The target is CopC, a methionine-rich copper-binding protein from Sphingomonadaceae. The site is a stretch of loop and strand crowded with methionines and prolines, together with a neighboring loop that carries an arginine. The binder is a 114-residue nanobody, numbered sequentially along its chain rather than by an antibody scheme.

Target sequence: MRSLISALATTTLIVAAPALAHPKLLASTPAANATVKPLAKVELSFSEALVARLSTAQLVMTGMPGMADHPAMPMQGRVAIGPDGKSLVVTFARPLAAGSYRLSYQVVSADTHKVEGAIEFKVR

Starting binder: DVQLQESGGGLVQAGGSLRLSCAASGSVLSFYSIGWWRQAPGKEREFVARIVNGTKTELADSVKGRFTISIDSAENTLALQMNRLKPEDTAVYYCFAFDGWPYWGQGTQVTVSS

This is the structural model for those sequences.
Amino acid sequence: MRSLISALATTTLIVAAPALAHPKLLASTPAANATVKPLAKVELSFSEALVARLSTAQLVMTGMPGMADHPAMPMQGRVAIGPDGKSLVVTFARPLAAGSYRLSYQVVSADTHKVEGAIEFKVR
Amino acid sequence: DVQLQESGGGLVQAGGSLRLSCAASGSVLSFYSIGWWRQAPGKEREFVARIVNGTKTELADSVKGRFTISIDSAENTLALQMNRLKPEDTAVYYCFAFDGWPYWGQGTQVTVSS
Repeated sequence: MRSLISALATTTLIVAAPALAHPKLLASTPAANATVKPLAKVELSFSEALVARLSTAQLVMTGMPGMADHPAMPMQGRVAIGPDGKSLVVTFARPLAAGSYRLSYQVVSADTHKVEGAIEFKVR
Repeated sequence: DVQLQESGGGLVQAGGSLRLSCAASGSVLSFYSIGWWRQAPGKEREFVARIVNGTKTELADSVKGRFTISIDSAENTLALQMNRLKPEDTAVYYCFAFDGWPYWGQGTQVTVSS
């Protein structure tokens, strides 16, 4: 009789509780590592409500076509929390130029947990 | 639209000096960065030097100690002083400005003969 299955299922519950307390990146537009046509907005969707005043992002152009040795080129964007309270939205005055990009973010959830991360994408 | 115009290129003997200049249609201080890239025959453009936020200078390792970058705010120009030139410095030199979007000049030829 395989009664061992019931005991293992109970042990799994302990692992989930601490991880569920932190905001998690659920999706991004553009998707991580995607190549997209020019856009003026990057959106990150999280699992928890975010605190606008404590959440930020920086976009850096990391490469342009036909260039070697590309020093960092930070992009000026406006950061806001989306209408659902759970997304970080970065908007730019003009569509992004062709190139490689890294968006670094620091978000704080309403329950005061901080998460840092980054996504990369390309514009062609 | 931003326009950049380079001048000061030419032919020089190895060990010699040249001074490049870049005029911008807008203020050279209005950019996040303004600087110089170069392209040798058969190569991609490579970074040479830039000024960030009008104050911080950055140079590629291959030119440190030989090249100096500066802004003349009275003339609204970016300058590149190139000393102790070597044949491997032969390239088209491009003025480049960045304010969240890239802007390129048409380039000026620098040729260093041995």

Every structure and binding effect here is computed, and none has been measured. Each round edits the running best, initially the starting binder, and is compared with it.

Problem 1. The binder's CDR3 residue W101 rests on target R94 and P95 and hydrogen-bonds to the P95 backbone. Its V52 and T57, in CDR2, make no lasting contact. Tell me if V52G, T57I and W101A together compromise binding.

Solution. Yes, predicted binding is severely compromised, and no reliable pose emerges. Losing the large indole ring is a plausible cause, but the three edits cannot be separated.

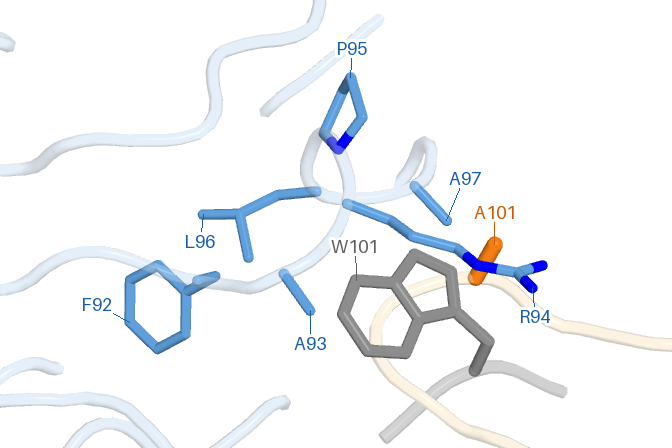
W101A beside target R94 and P95, with the old side chain gray, the new one orange and target residues blue. Here and below, any dashes link polar atoms that lie close in one sampled model; the discussion ignores those that don't recur across predictions.

Problem 2. Binder Y32, in CDR1, leans on target P74. In CDR3, F96 meets target M64 and M73, and D99 forms a salt bridge with target R94. If we make Y32W, F96Y and D99E, do we lose affinity?

Solution. Yes, predicted affinity falls and the placement becomes uncertain. Each edit keeps the broad chemistry but adds size, which this surface may not accommodate.

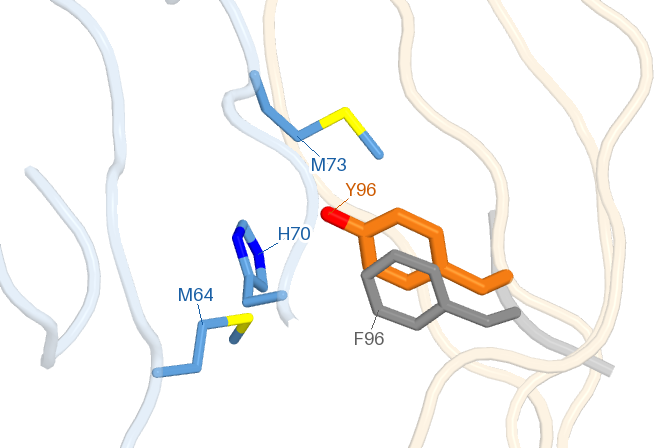
F96Y near target M64, H70 and M73.

Problem 3. Return to binder Y32 on target P74, F96 on target M64 and M73, and W101 on target R94 and P95. Does combining Y32L, F96L and W101E weaken binding?

Solution. The prediction says it does, leaving no trustworthy pose. A glutamate could in principle pair with R94, but three aromatic rings go at once, probably taking much packing with them.

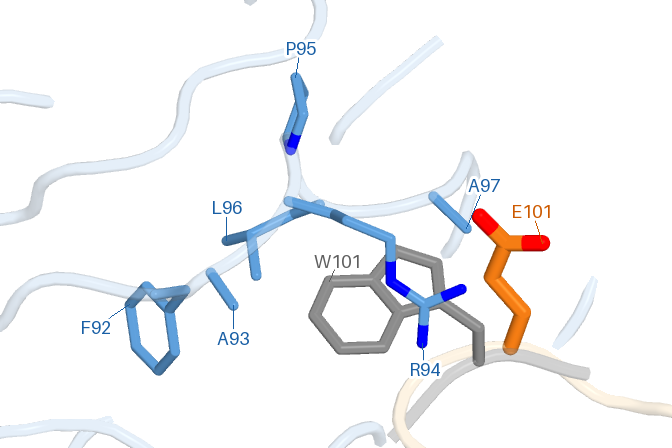
W101E near target R94, P95 and A97.

Problem 4. In the binder's CDR2, T55 has no regular partner and E58 grazes target P71, while W101 in CDR3 covers target R94 and P95. Suppose T55E, E58D and W101A were introduced. What would happen to binding?

Solution. It would probably weaken sharply, and the model cannot settle on a pose. W101A is shared with round 1, which casts suspicion on it without isolating it.

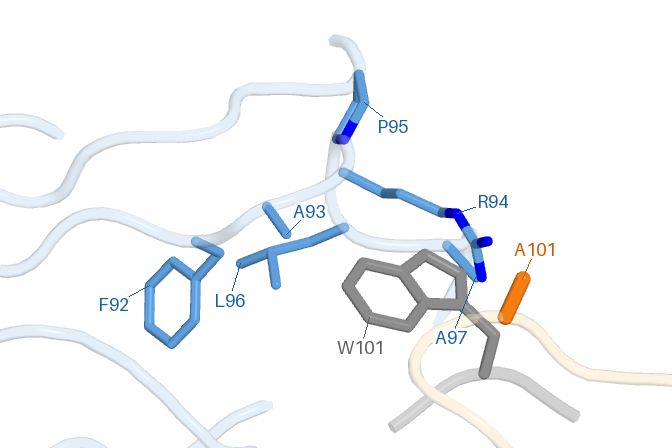
W101A alongside target R94, P95 and L96.

Problem 5. The binder's Y32 lies against target P74. What's the likely effect of Y32L alone?

Solution. Likely a large loss in binding, with no dependable pose. Flat aromatic rings pair well with proline, and in the starting binder a branched leucine seems unable to stand in.

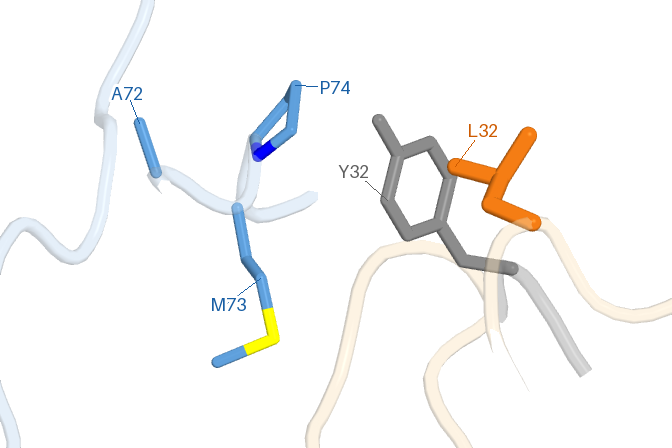
Y32L near target A72, M73 and P74.

Problem 6. Along the binder's CDR3, F96 touches target M64 and M73, G100 brushes M75, and W101 sits on R94 and P95. Tell me if F96S, G100V and W101Y compromise binding.

Solution. Yes, modelled binding suffers and the pose is left in doubt. Serine offers methionine little nonpolar surface, valine restricts a backbone that glycine leaves flexible, and tyrosine is smaller than tryptophan. Any of these could contribute.

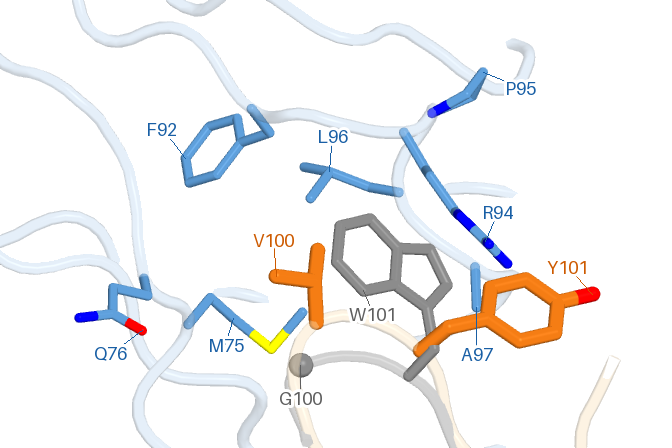
W101Y and G100V near target M75, Q76, R94 and P95.

Problem 7. Binder F96 nestles against target M64 and M73. If we make only F96Y, do we lose affinity?

Solution. Yes, predicted affinity falls steeply, and no convincing pose remains. The only addition is a hydroxyl, which probably lacks room or a hydrogen-bond partner among the methionines.

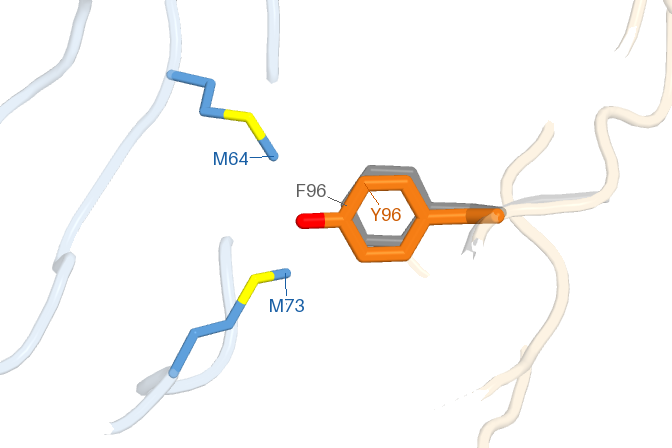
F96Y beside target M64 and M73.

Problem 8. R50, in the binder's CDR2, lies on target P71 and hydrogen-bonds to the backbone of target A72. Does R50N weaken binding?

Solution. Yes, it is predicted to, and the binder has no secure placement. Short, polar asparagine probably offers neither arginine's reach nor a good nonpolar face for the proline.

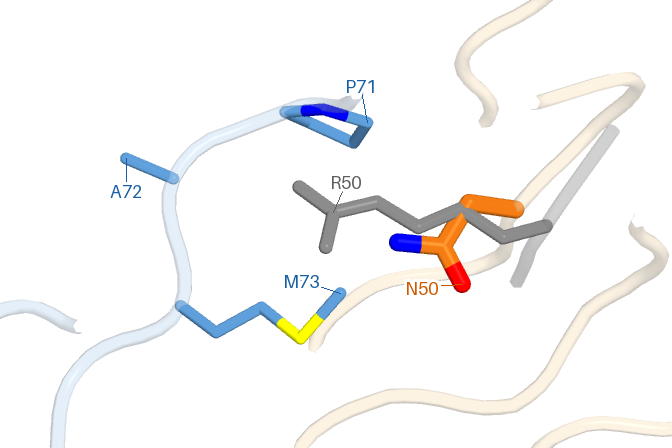
R50N near target P71, A72 and M73.

Problem 9. Binder Y32 touches target P74, R50 engages P71 and A72, and Y103 in CDR3 hydrogen-bonds to target R94. Suppose Y32D, R50Q and Y103G were introduced. What would happen to binding?

Solution. It would probably weaken, and the pose is unresolved. The edits put polar side chains beside prolines and remove a partner of R94, though their separate costs are unknown.

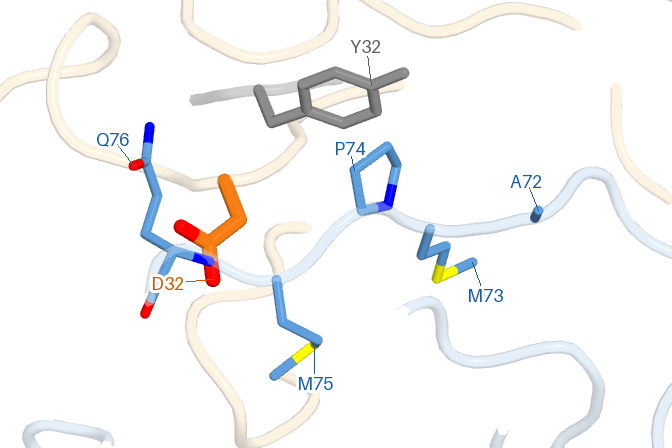
Y32D near target M73, P74 and M75.

Problem 10. Consider binder R50 again, with its contact on target P71 and its hydrogen bond to the A72 backbone. What's the likely effect of R50V?

Solution. Likely a gain in binding, and this design becomes the running best. V50 keeps the P71 contact but gives up the hydrogen bond. Binder Y32 moves from target P74 to M75 and Q76, binder V52 picks up P74, and framework W37 loses target M67 and M73. Set against R50N, this suggests that nonpolar character helps here, and that shortening alone does not.

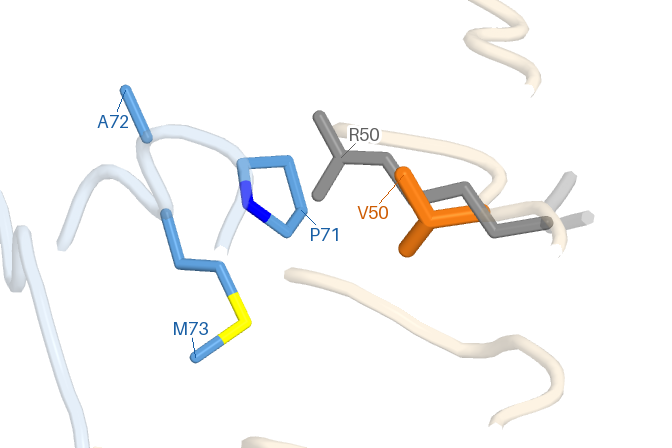
R50V beside target P71, A72 and M73.

Problem 11. V28, in the binder's CDR1, has no persistent contact with the target. Tell me if V28I compromises binding.

Solution. No, predicted binding is essentially intact. I28 also stays clear of the target, so its extra carbon probably has nothing to act on. The running best keeps V28.

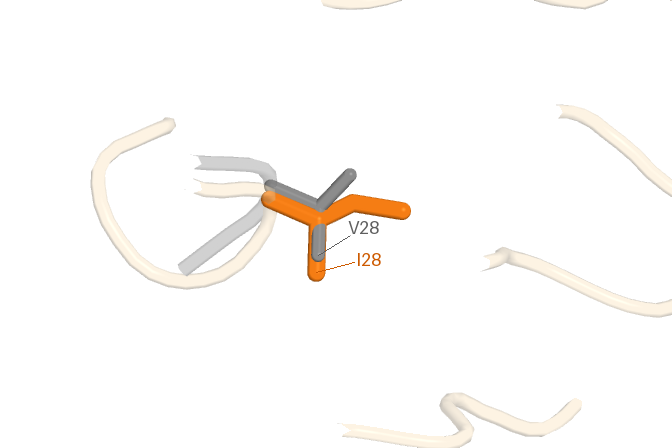
V28I, with no target residue close enough to draw.

Problem 12. The binder's D99 forms a salt bridge with target R94. If we make D99A, do we lose affinity?

Solution. Yes, predicted affinity drops heavily. A99 finds no partner and the pose shifts: binder D1 takes up R94, while binder Y32 leaves target M75 and Q76 for A72 and M73. The D99 salt bridge appears to help hold the binder in register.

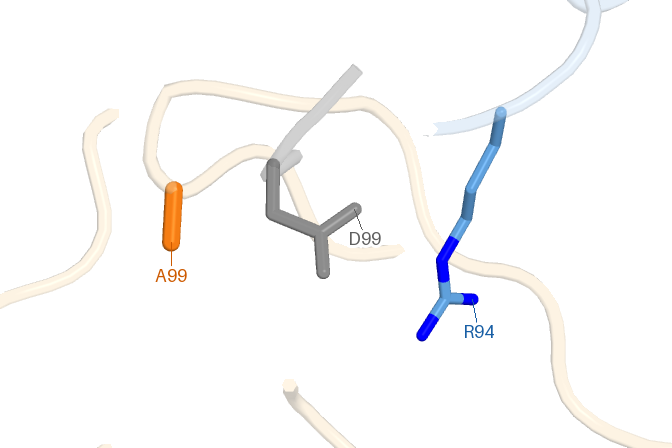
D99A beside target R94.

Problem 13. In the running best, CDR1 residue S33 touches target M73, W101 lies on target R94 and A97, and CDR3 residue P102 meets target M64 and A97. Does making S33T, W101D and P102R weaken binding?

Solution. Yes, the model says it does. T33 keeps M73, D101 forms a salt bridge with R94, and R102 reaches target M61, M64 and the A98 backbone. However, binder Y103 loses its hydrogen bond to R94. The new polar contacts may not repay that loss and the missing tryptophan and proline packing.

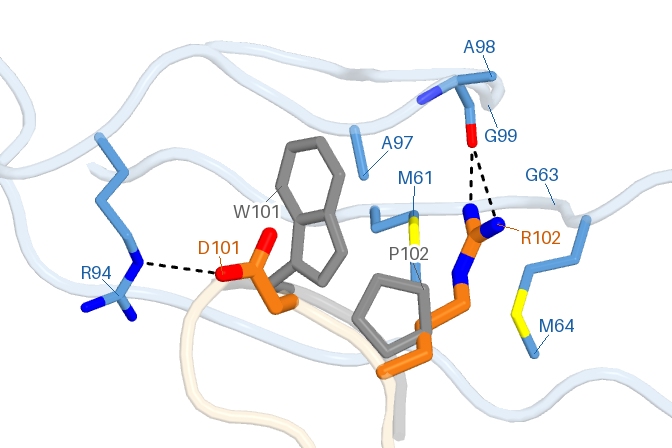
P102R and W101D near target M61, M64, R94 and A98.

Problem 14. Binder Y32 now sits on target M75 and Q76, V52 touches target P74, and T57 has no regular contact. Suppose Y32L, V52L and T57I were introduced. What would happen to binding?

Solution. It would likely improve, and all three edits join the running best. L32 keeps M75 and Q76, L52 skims target P71 through P74, and I57 stays out of contact. Binder W37 trades target P71 for M64 and H70, framework F47 gains H70, and binder E44 and P102 lose target G66 and M64, respectively.

No single edit can be credited. Y32L was costly in round 5, so its effect seems to depend on its surroundings, perhaps because R50V has since given position 32 different partners.

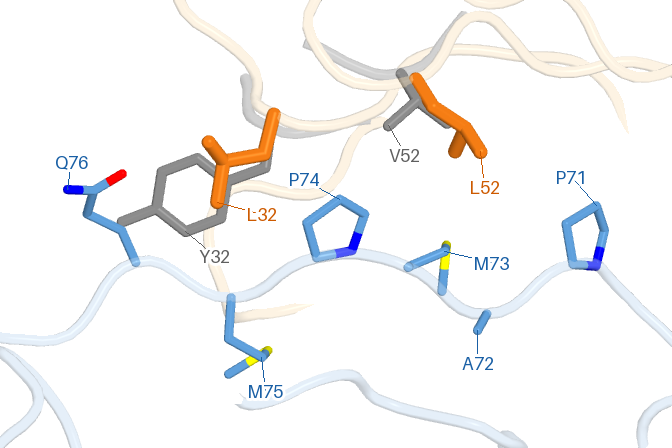
Y32L and V52L along target P71 through Q76.

Problem 15. F98, in the binder's CDR3, rests among target M61, M73 and M75. What's the likely effect of F98W?

Solution. Likely a gain in binding, and the edit is carried forward. W98 keeps all three methionines and adds a hydrogen bond to the target P74 backbone. Binder L32 gains P74, and V50 and L52 settle on M73, which binder S33 releases. The indole probably suits this spot by pairing a broad nonpolar face with an NH donor that phenylalanine lacks.

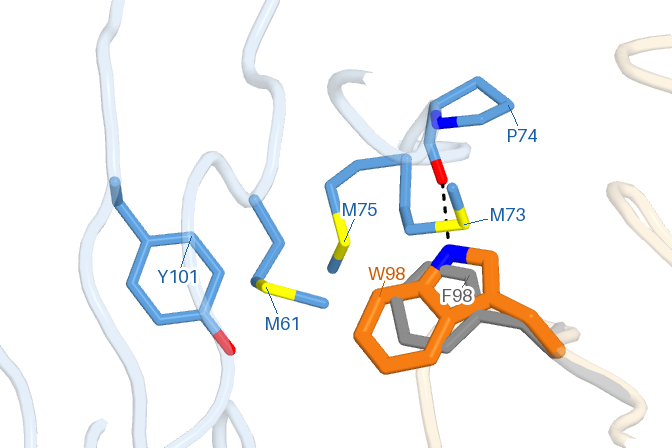
F98W among target M61, M73, P74 and M75.

Problem 16. Binder S33 lightly touches target M73 and P74, E58 lies on target P71, and W101 covers target R94 and A97. Tell me if S33D, E58D and W101F compromise binding.

Solution. Yes, predicted binding is badly compromised, with no credible pose. A charge beside methionine, a shorter reach toward P71 and a smaller ring on R94 are all possible causes.

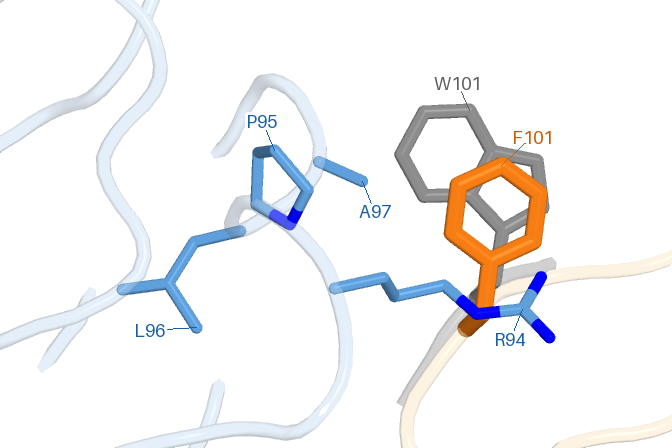
W101F near target R94, P95 and A97.

The overall best is the round 15 design, carrying Y32L, R50V, V52L, T57I and F98W. It is predicted to bind far better than the start, with a confidently modelled interface.

Final binder: DVQLQESGGGLVQAGGSLRLSCAASGSVLSFLSIGWWRQAPGKEREFVAVILNGTKIELADSVKGRFTISIDSAENTLALQMNRLKPEDTAVYYCFAWDGWPYWGQGTQVTVSS

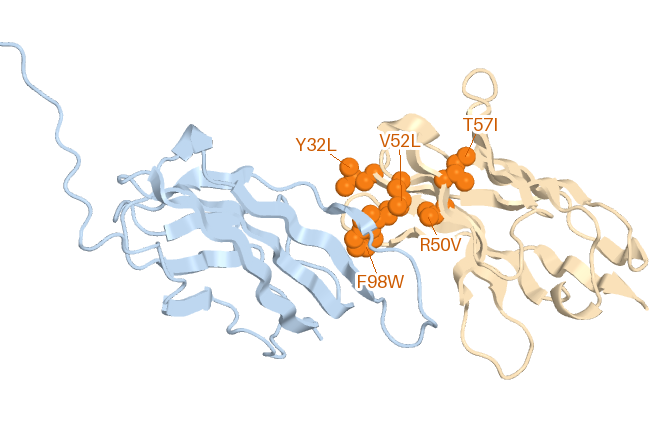
The final complex, with the target pale blue, the binder pale orange and side chains that differ from the start as orange spheres.

The predictions favor nonpolar cover for this target's methionines and prolines. Binder F96 lies on target M64 and M73, while W98 spans M61, M73 and M75 and bonds to the P74 backbone. Framework W37, F47 and W104 extend the cover over target M64, M67, H70 and P71. Aliphatic side chains suit binder positions 50 and 52, beside target M73. Leucine at position 32 is supported only alongside the other retained edits.

At target R94, the predictions favor binder D99 for the salt bridge, with Y103 as a hydrogen-bond partner and W101 for packing. Every design that replaces W101 does worse in the model, although each carries other edits too. The changes to avoid are a hydroxyl on F96, a short polar residue at position 50, and removal of the acid at position 99.